# A minibinder against an Xre/MbcA/ParS-like antitoxin domain

A surface that mixes aromatic and aliphatic side chains with exposed backbone poses a double problem: a partner must cover the nonpolar groups without stranding the polar ones. Such a site, on an antitoxin Xre/MbcA/ParS-like toxin-binding domain-containing protein from Gammaproteobacteria, was the target of a 74-residue minibinder. All structures and binding effects here were predicted by computation, and none was measured.

Target sequence: MGPSNAQAFLDQLPIPERAFSDPADYIRLVRTGIPGEVVRQAVQLLGHREMFVRLLHTSSANLSRFYRRKALDPVASEEVLDALRLFAEAERVWGSLDTAGTWLNTPVPALAGERPLDLFDTFEGRQWVREVLRKIEFGEFS

Starting binder: DTEFLKKLIKKVKKADSPKARKKLAKEIRSQIRKARKEGASPKIIRFLRALLFLVQNQGDSDGLLKQLEKQLDQ

Backbone model:
């Protein structure tokens, strides 16, 4: 049986199995803090290093200091986890991480000409991208 | 069937006018309805919906069409 799909890259990260499917586990993980190793492996698997720099409000030079932390603070942990979930949603909609990555870096008229990835560094920006992905996946186009 | 989807990508690449894009969007919507009635896999339906989005909502879609075409060669 081949890998089914949309969560394959999330399964490669050191994140508890049910973190994205059980709200209680997600909240507990945010409050405890994710290991900085999650960020390191996410950058390795996904690329898009500069997005993580903006997301974590750090510098390119200092991003690797996050990698060694035993646990990120709750704010940073939630930002990273929500961004990772959005990558998985994009992968599901576009069929692969490569295709999703291309879309995430392409200006989108439905996002007022913004590149989706440039909107990842705020919750409201991620919600806007998520709304477009939902329209692609389930919505009616006029 | 991957050949059908490849033909559809080719049509999307050629559709440069608003009229051509509207006509193609209508065709793709019809194909989505047909695919759902026939029980096509979720993967095929998501692919068709991605193409519909590109036809109607994305300006420069050449890179995305290339990536989608690449998926069909897997």
């Amino acid at each position: 049986m081949g890998p089914s799909n949309a969560q394959a890259f999330l399964d490669q990260l050191p994140i508890p199995e049910r973190a994205f499917s059980d709200p209680a586990d997600y909240i507990r993980l945010v409050r405890t803090g994710i290991p900085g190793e999650v960020v390191r492996q996410a950058v390795q698997l996904l690329g898009h290093r500069e997005m993580f720099v903006r997301l974590l409000h750090t510098s390119s030079a200092n991003l690797s200091r996050f990698y060694r932390r035993k646990a990120l603070d709750p704010v940073a942990s939630e930002e990273v986890l929500d961004a990772l979930r959005l990558f998985a949603e994009a992968e599901r909609v576009w069929g692969s991480l490569d295709t999703a990555g291309t879309w995430l870096n392409t200006p989108v008229p439905a996002l007022a000409g913004e590149r989706p990835l440039d909107l990842f560094d705020t919750f409201e920006g991620r919600q806007w991208v998520r709304e477009v992905l939902r329209k692609i996946e389930f919505g009616e186009f006029s | 069937d991957t050949e059908f989807l490849k033909k559809l990508i080719k049509k999307v690449k050629k559709a440069d006018s608003p009229k051509a894009r509207k006509k193609l969007a209508k065709e793709i919507r019809s194909q989505i309805r047909k695919a759902r009635k026939e029980g096509a896999s979720p993967k095929i339906i998501r692919f068709l919906r991605a193409l519909l989005f590109l036809v109607q909502n994305q300006g420069d879609s050449d890179g995305l069409l290339k990536q989608l075409e690449k998926q069909l060669d897997q």

Initially, the binder's third helix lay against target Trp94, Val132, Ile136 and Phe141, and its fourth against Trp94, Asp98, Thr99, Thr102 and Trp103. Each variant was made from, and compared with, the best design so far, called the incumbent. All swaps were in the binder.

## 1. Ala50 to Asn and Gln56 to Lys

Predicted affinity increased with these two third-helix swaps. Asn50 kept alanine's packing on target Trp94 while bringing an amide near the target backbone. Lys56 retained glutamine's contact with target Phe141 and also reached Ser142. Neither swap could be credited alone, and both passed into the new incumbent.

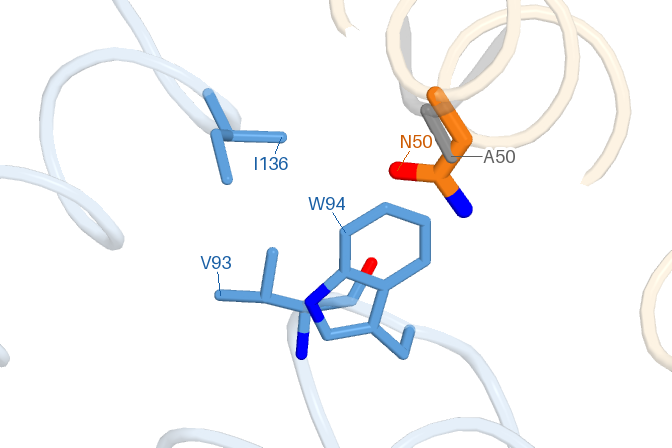
Ala50 to Asn beside Val93, Trp94 and Ile136, with the old side chain gray, the new one orange and target residues blue. Throughout, dashed lines are the polar contacts of just the one model drawn; some don't hold up in repeat predictions, and the text doesn't count them.

## 2. Gln71 to Thr

This fourth-helix variant was predicted to bind much worse. Gln71 had hydrogen-bonded to target Thr99 and the backbone of Trp94, whereas threonine only grazed Thr99. The shorter side chain was probably unable to bridge these partners, and glutamine stayed.

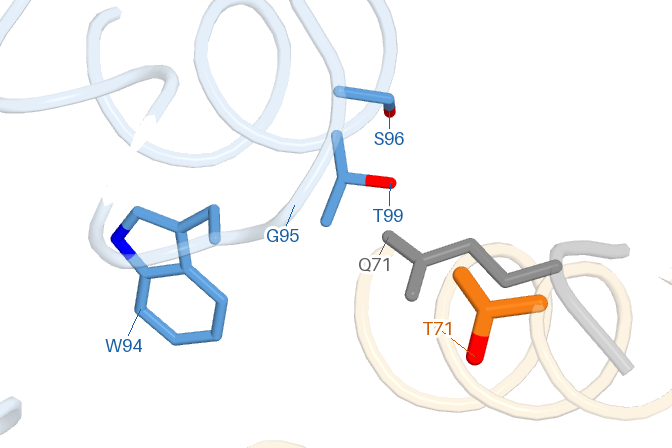
Gln71 to Thr, with target Trp94, Gly95, Ser96 and Thr99.

## 3. Phe53 to Ile and Gln67 to His

Together these swaps decreased predicted affinity. In the third helix, Phe53 had touched target Trp94, Val132, Ile136 and Phe141; isoleucine reached only Trp94 and Ile136. In the fourth, His67 preserved glutamine's packing and added hydrogen bonds to target Thr99 and Thr102. The binder also shifted, and its Arg49 lost backbone hydrogen bonds to target Ile136 and Glu137. Reduced nonpolar coverage may have outweighed the new bonds, but the effects were inseparable. Both swaps were dropped.

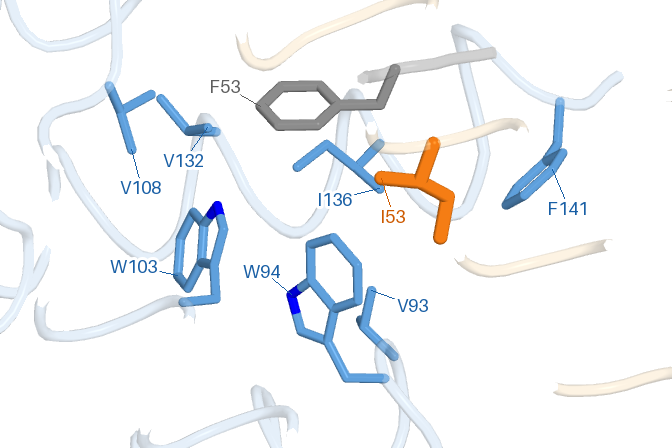
Phe53 to Ile among target residues including Trp94, Val132, Ile136 and Phe141.

## 4. Phe53 to Trp

The tryptophan variant was predicted to bind better. Its indole kept the contacts with target Trp94, Val132 and Ile136, gave up Phe141, and reached Ala110 and Lys135. The broader ring apparently filled this largely nonpolar patch more completely, enough to offset a lost hydrogen bond from binder Arg49 to the target's Ile136 backbone. Trp53 joined the incumbent.

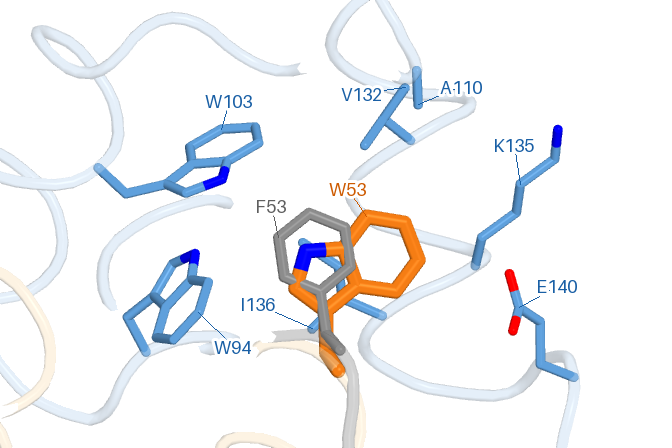
Phe53 to Trp, surrounded by target residues including Trp94, Ala110, Val132, Lys135 and Ile136.

## 5. Arg46 to Leu and Trp53 to Ile

Predicted affinity fell sharply with this third-helix pair. Arg46 had rested on target Val93 and Gly95, but leucine touched only Gly95. Ile53 gave up Ala110, Val132 and Lys135, and binder Gln71 lost its bond to the target's Trp94 backbone. Underfilling at position 53 was a plausible cause, although Leu46 could have contributed. Neither was kept.

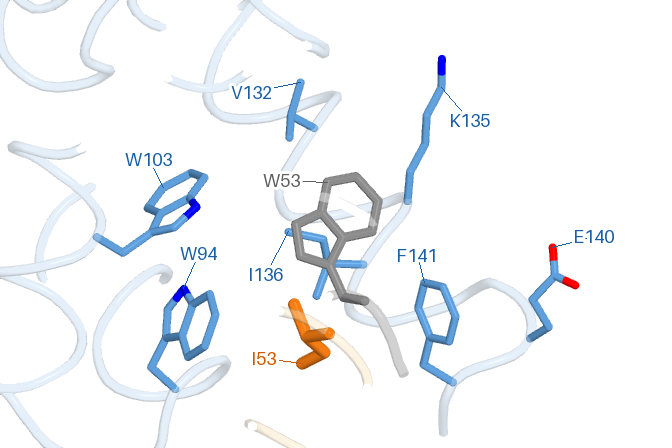
Trp53 to Ile, with target residues including Trp94, Val132, Lys135 and Ile136.

## 6. Asn57 to Ser

Serine at the end of the third helix lowered predicted affinity. Both side chains merely brushed target Pro109, so direct contacts did not explain the result. Binder Trp53, however, traded target Ala110 and Val132 for Trp103 and Val108, hinting at an indirect effect on packing. Asn57 remained.

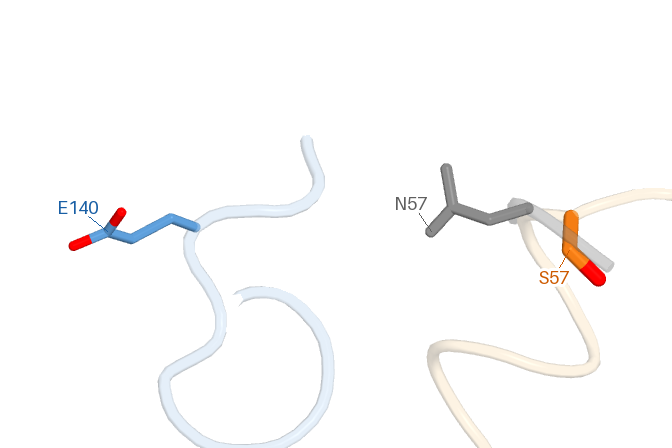
Asn57 to Ser, shown with target Glu140.

## 7. Arg46 to Asp

This charge reversal was predicted to bind far worse and was discarded. Arginine's packing on target Val93 and Gly95 vanished, aspartate found no stable partner, and binder Leu54 lost touch with target Trp94. A short carboxylate probably suited this stretch of nonpolar groups and backbone carbonyls poorly.

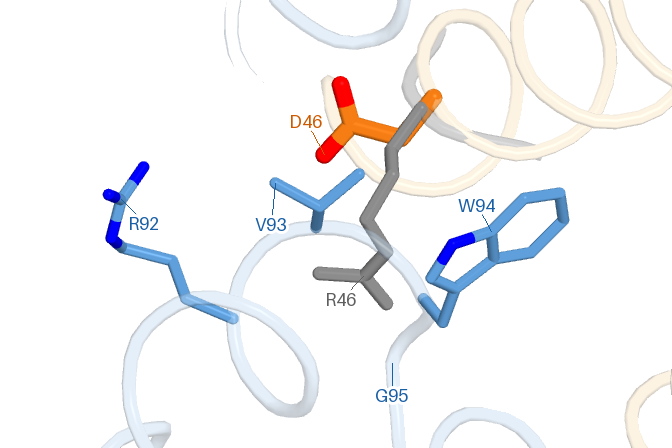
Arg46 to Asp beside target Arg92, Val93, Trp94 and Gly95.

## 8. Leu54 to Asp

A large decrease in predicted affinity followed this third-helix swap. Leucine had packed on target Trp94, while aspartate made no lasting contact, and binder Trp53 again left target Ala110 and Val132 for Trp103 and Val108. A charge that is costly to strip of water was likely a poor neighbor for the indole. The incumbent kept leucine.

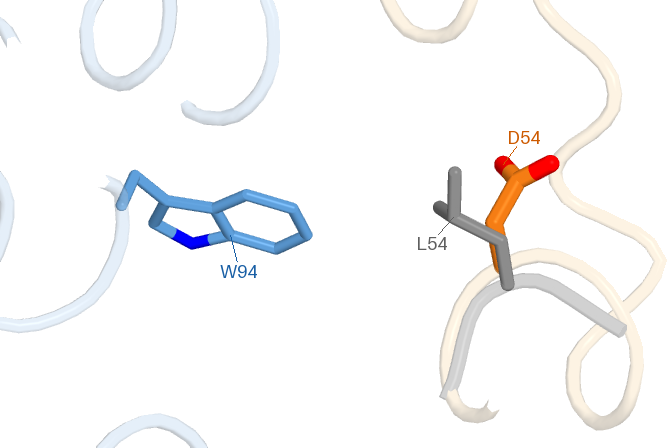
Leu54 to Asp next to target Trp94.

## 9. Arg46 to Thr and Leu64 to Val

Predicted affinity was essentially unchanged by this pair, which was not adopted. Thr46 only skimmed target Val93. In the fourth helix, Val64 preserved leucine's contacts with target Trp94, Thr102 and Trp103, while binder Leu68 gained packing on Trp94 and Thr99. Unless these gains masked a loss, arginine was dispensable at position 46, suggesting that aspartate's charge had mattered more than its short reach.

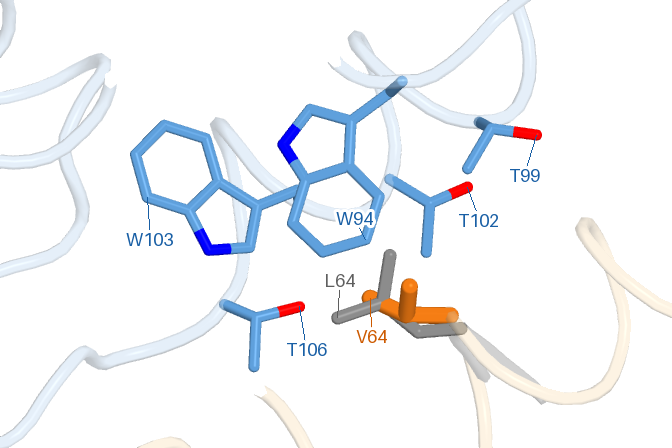
Leu64 to Val, with target Trp94, Thr99, Thr102, Trp103 and Thr106.

## 10. Asn57 to Arg

The arginine variant was predicted to bind worse. Where asparagine had grazed target Pro109, Arg57 hydrogen-bonded to the Pro107 backbone, and binder Arg49 gained backbone bonds too. Yet, as with serine, Trp53 lost target Ala110 and Val132. Asparagine, which was retained, may have helped seat the neighboring indole.

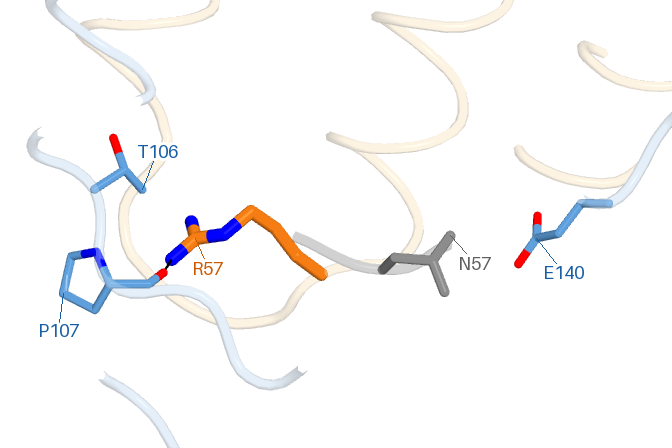
Asn57 to Arg near target Thr106, Pro107 and Glu140.

## 11. Lys43 to Asn, Arg46 to Tyr and Trp53 to Ile

These third-helix swaps greatly decreased predicted affinity and were rejected. Lys43 had made no persistent contact, Arg46 had lain on target Val93 and Gly95, and Trp53 had filled the patch around Val132. The variant could not be placed reliably on the target, so its contacts were unknown. Every variant containing Ile53 had fared worse, though always with other swaps present.

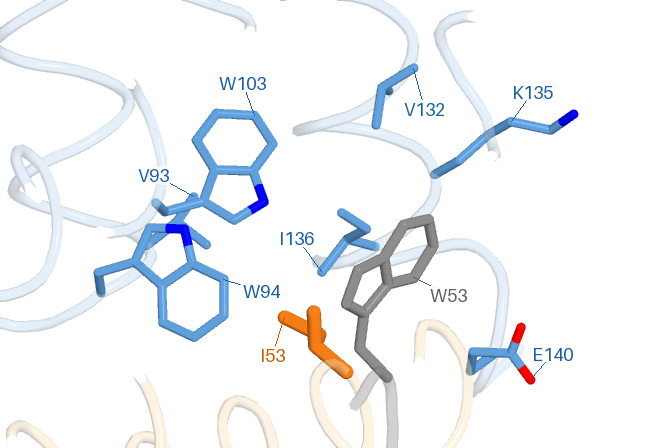
Trp53 to Ile, drawn with target residues including Trp94, Trp103, Val132 and Ile136.

## 12. Ile32 to Leu

This second-helix variant was predicted to bind about as well as the incumbent. Neither isomer held a steady contact with the target. Binder Arg29 gained a salt bridge to target Glu140, Arg49 changed backbone partners, and Leu54 lost target Trp94, with no evident net benefit. Ile32 stayed.

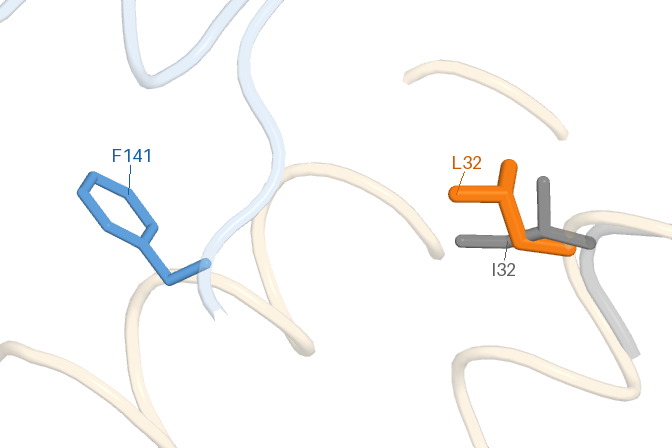
Ile32 to Leu, shown with target Phe141.

## 13. Arg29 to His

Histidine at this second-helix position left predicted affinity about the same. Arg29 had no consistent partner in the incumbent, whereas His29 packed on target Glu140 and hydrogen-bonded to its backbone. Such a bond, if exposed, may simply have replaced one to water. The swap was not carried forward.

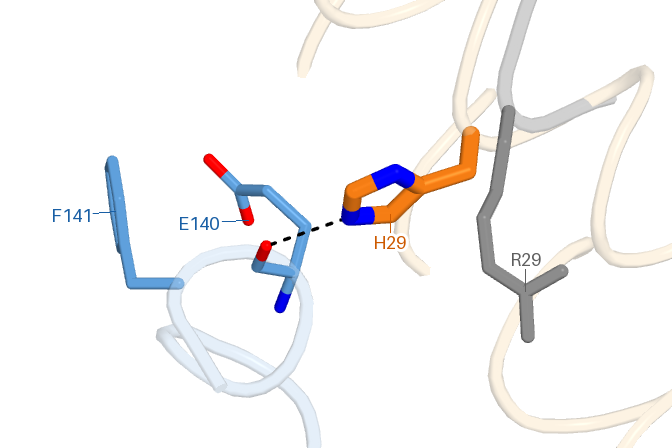
Arg29 to His beside target Glu140 and Phe141.

## 14. Val12 to Ile, Ser17 to Thr and Leu54 to Ile

With these swaps, predicted affinity increased. Position 12, in the first helix, and position 17, in a loop, made no steady target contact before or after. Ile54 packed on target Trp94 as leucine had. Binder Arg46 gained packing on Trp94 and a bond to its backbone, and Leu68 gained contact with target Thr99. A subtly improved fit was plausible, but no single swap could be credited. All three entered the incumbent.

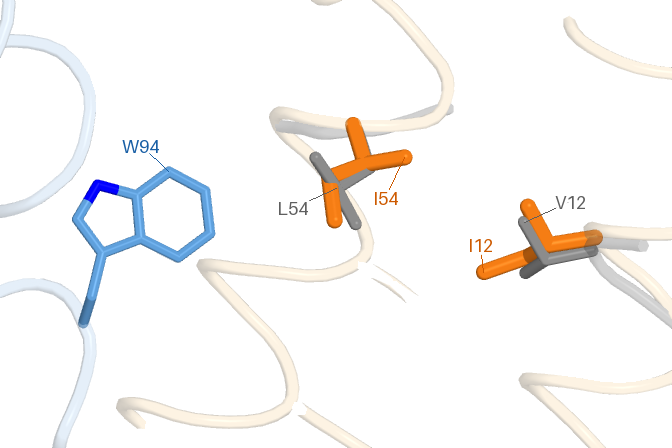
Leu54 to Ile and Val12 to Ile, shown with target Trp94.

## 15. Arg36 to Asp

This second-helix charge reversal made little difference to predicted affinity and was not kept. Arginine had packed on target Phe141, while aspartate had no stable contact, and binder Arg49 lost its bond to the target's Glu137 backbone. Position 36 was presumably peripheral enough to leave a carboxylate in water.

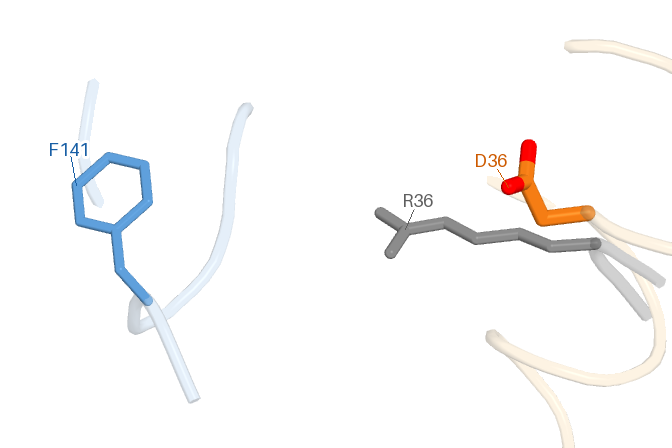
Arg36 to Asp near target Phe141.

## 16. Arg49 to Asn and Asn50 to His

The variant with these adjacent third-helix swaps was predicted to bind much worse. Arg49 had hydrogen-bonded to the backbone of target Glu137 and Gly139 and packed on Phe138 and Phe141; asparagine barely reached that segment. His50 preserved asparagine's packing on target Trp94 and its bond to the Val93 backbone, but binder Arg46 lost both residues. Losing arginine's reach at position 49 seemed the likelier cause, although histidine might have displaced Arg46. Both swaps were discarded.

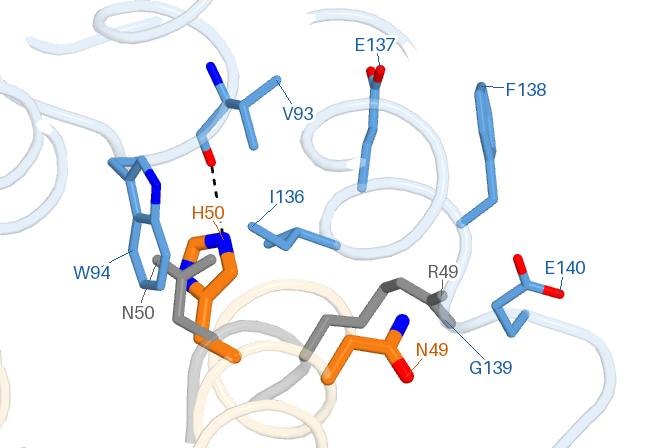
Arg49 to Asn and Asn50 to His, with target Val93, Trp94 and Ile136 through Glu140.

## What the target wants from a binder

The best design was variant 14, carrying Ile12, Thr17, Asn50, Trp53, Ile54 and Lys56. It was predicted to bind far better than the starting design, with a confidently modelled interface.

Final binder: DTEFLKKLIKKIKKADTPKARKKLAKEIRSQIRKARKEGASPKIIRFLRNLLWIVKNQGDSDGLLKQLEKQLDQ

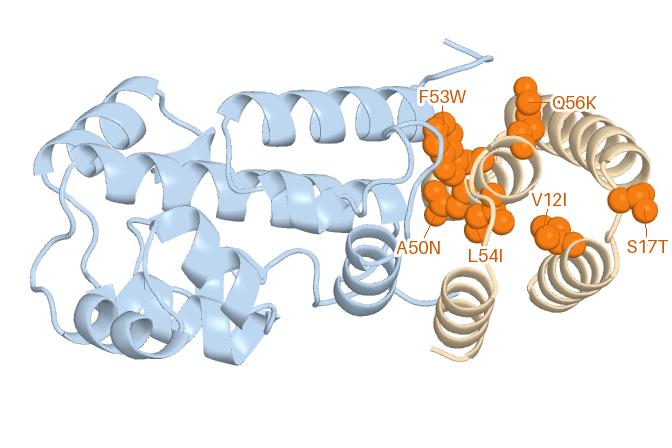
The final complex, with the target pale blue, the binder pale orange and side chains that differ from the start as orange spheres.

The predictions favored nonpolar packing around target Trp94: a large aromatic at binder position 53, tryptophan above phenylalanine, reaching toward target Val132 and Ile136, with aliphatic side chains at 54 and 64. Around this core they favored polar groups long enough to meet the target backbone, namely Gln71 at Trp94 and, less cleanly isolated, Arg49 at Glu137 and Gly139. Asparagine did better at 57 than either alternative, and Asn50 accompanied a gain.

The second-helix positions 29, 32 and 36, near target Phe141, tolerated the swaps tried. The predictions argued against aspartate at 46 or 54, against shortening Gln71 and probably Arg49 or Trp53, and against adding hydrogen bonds at the expense of central packing.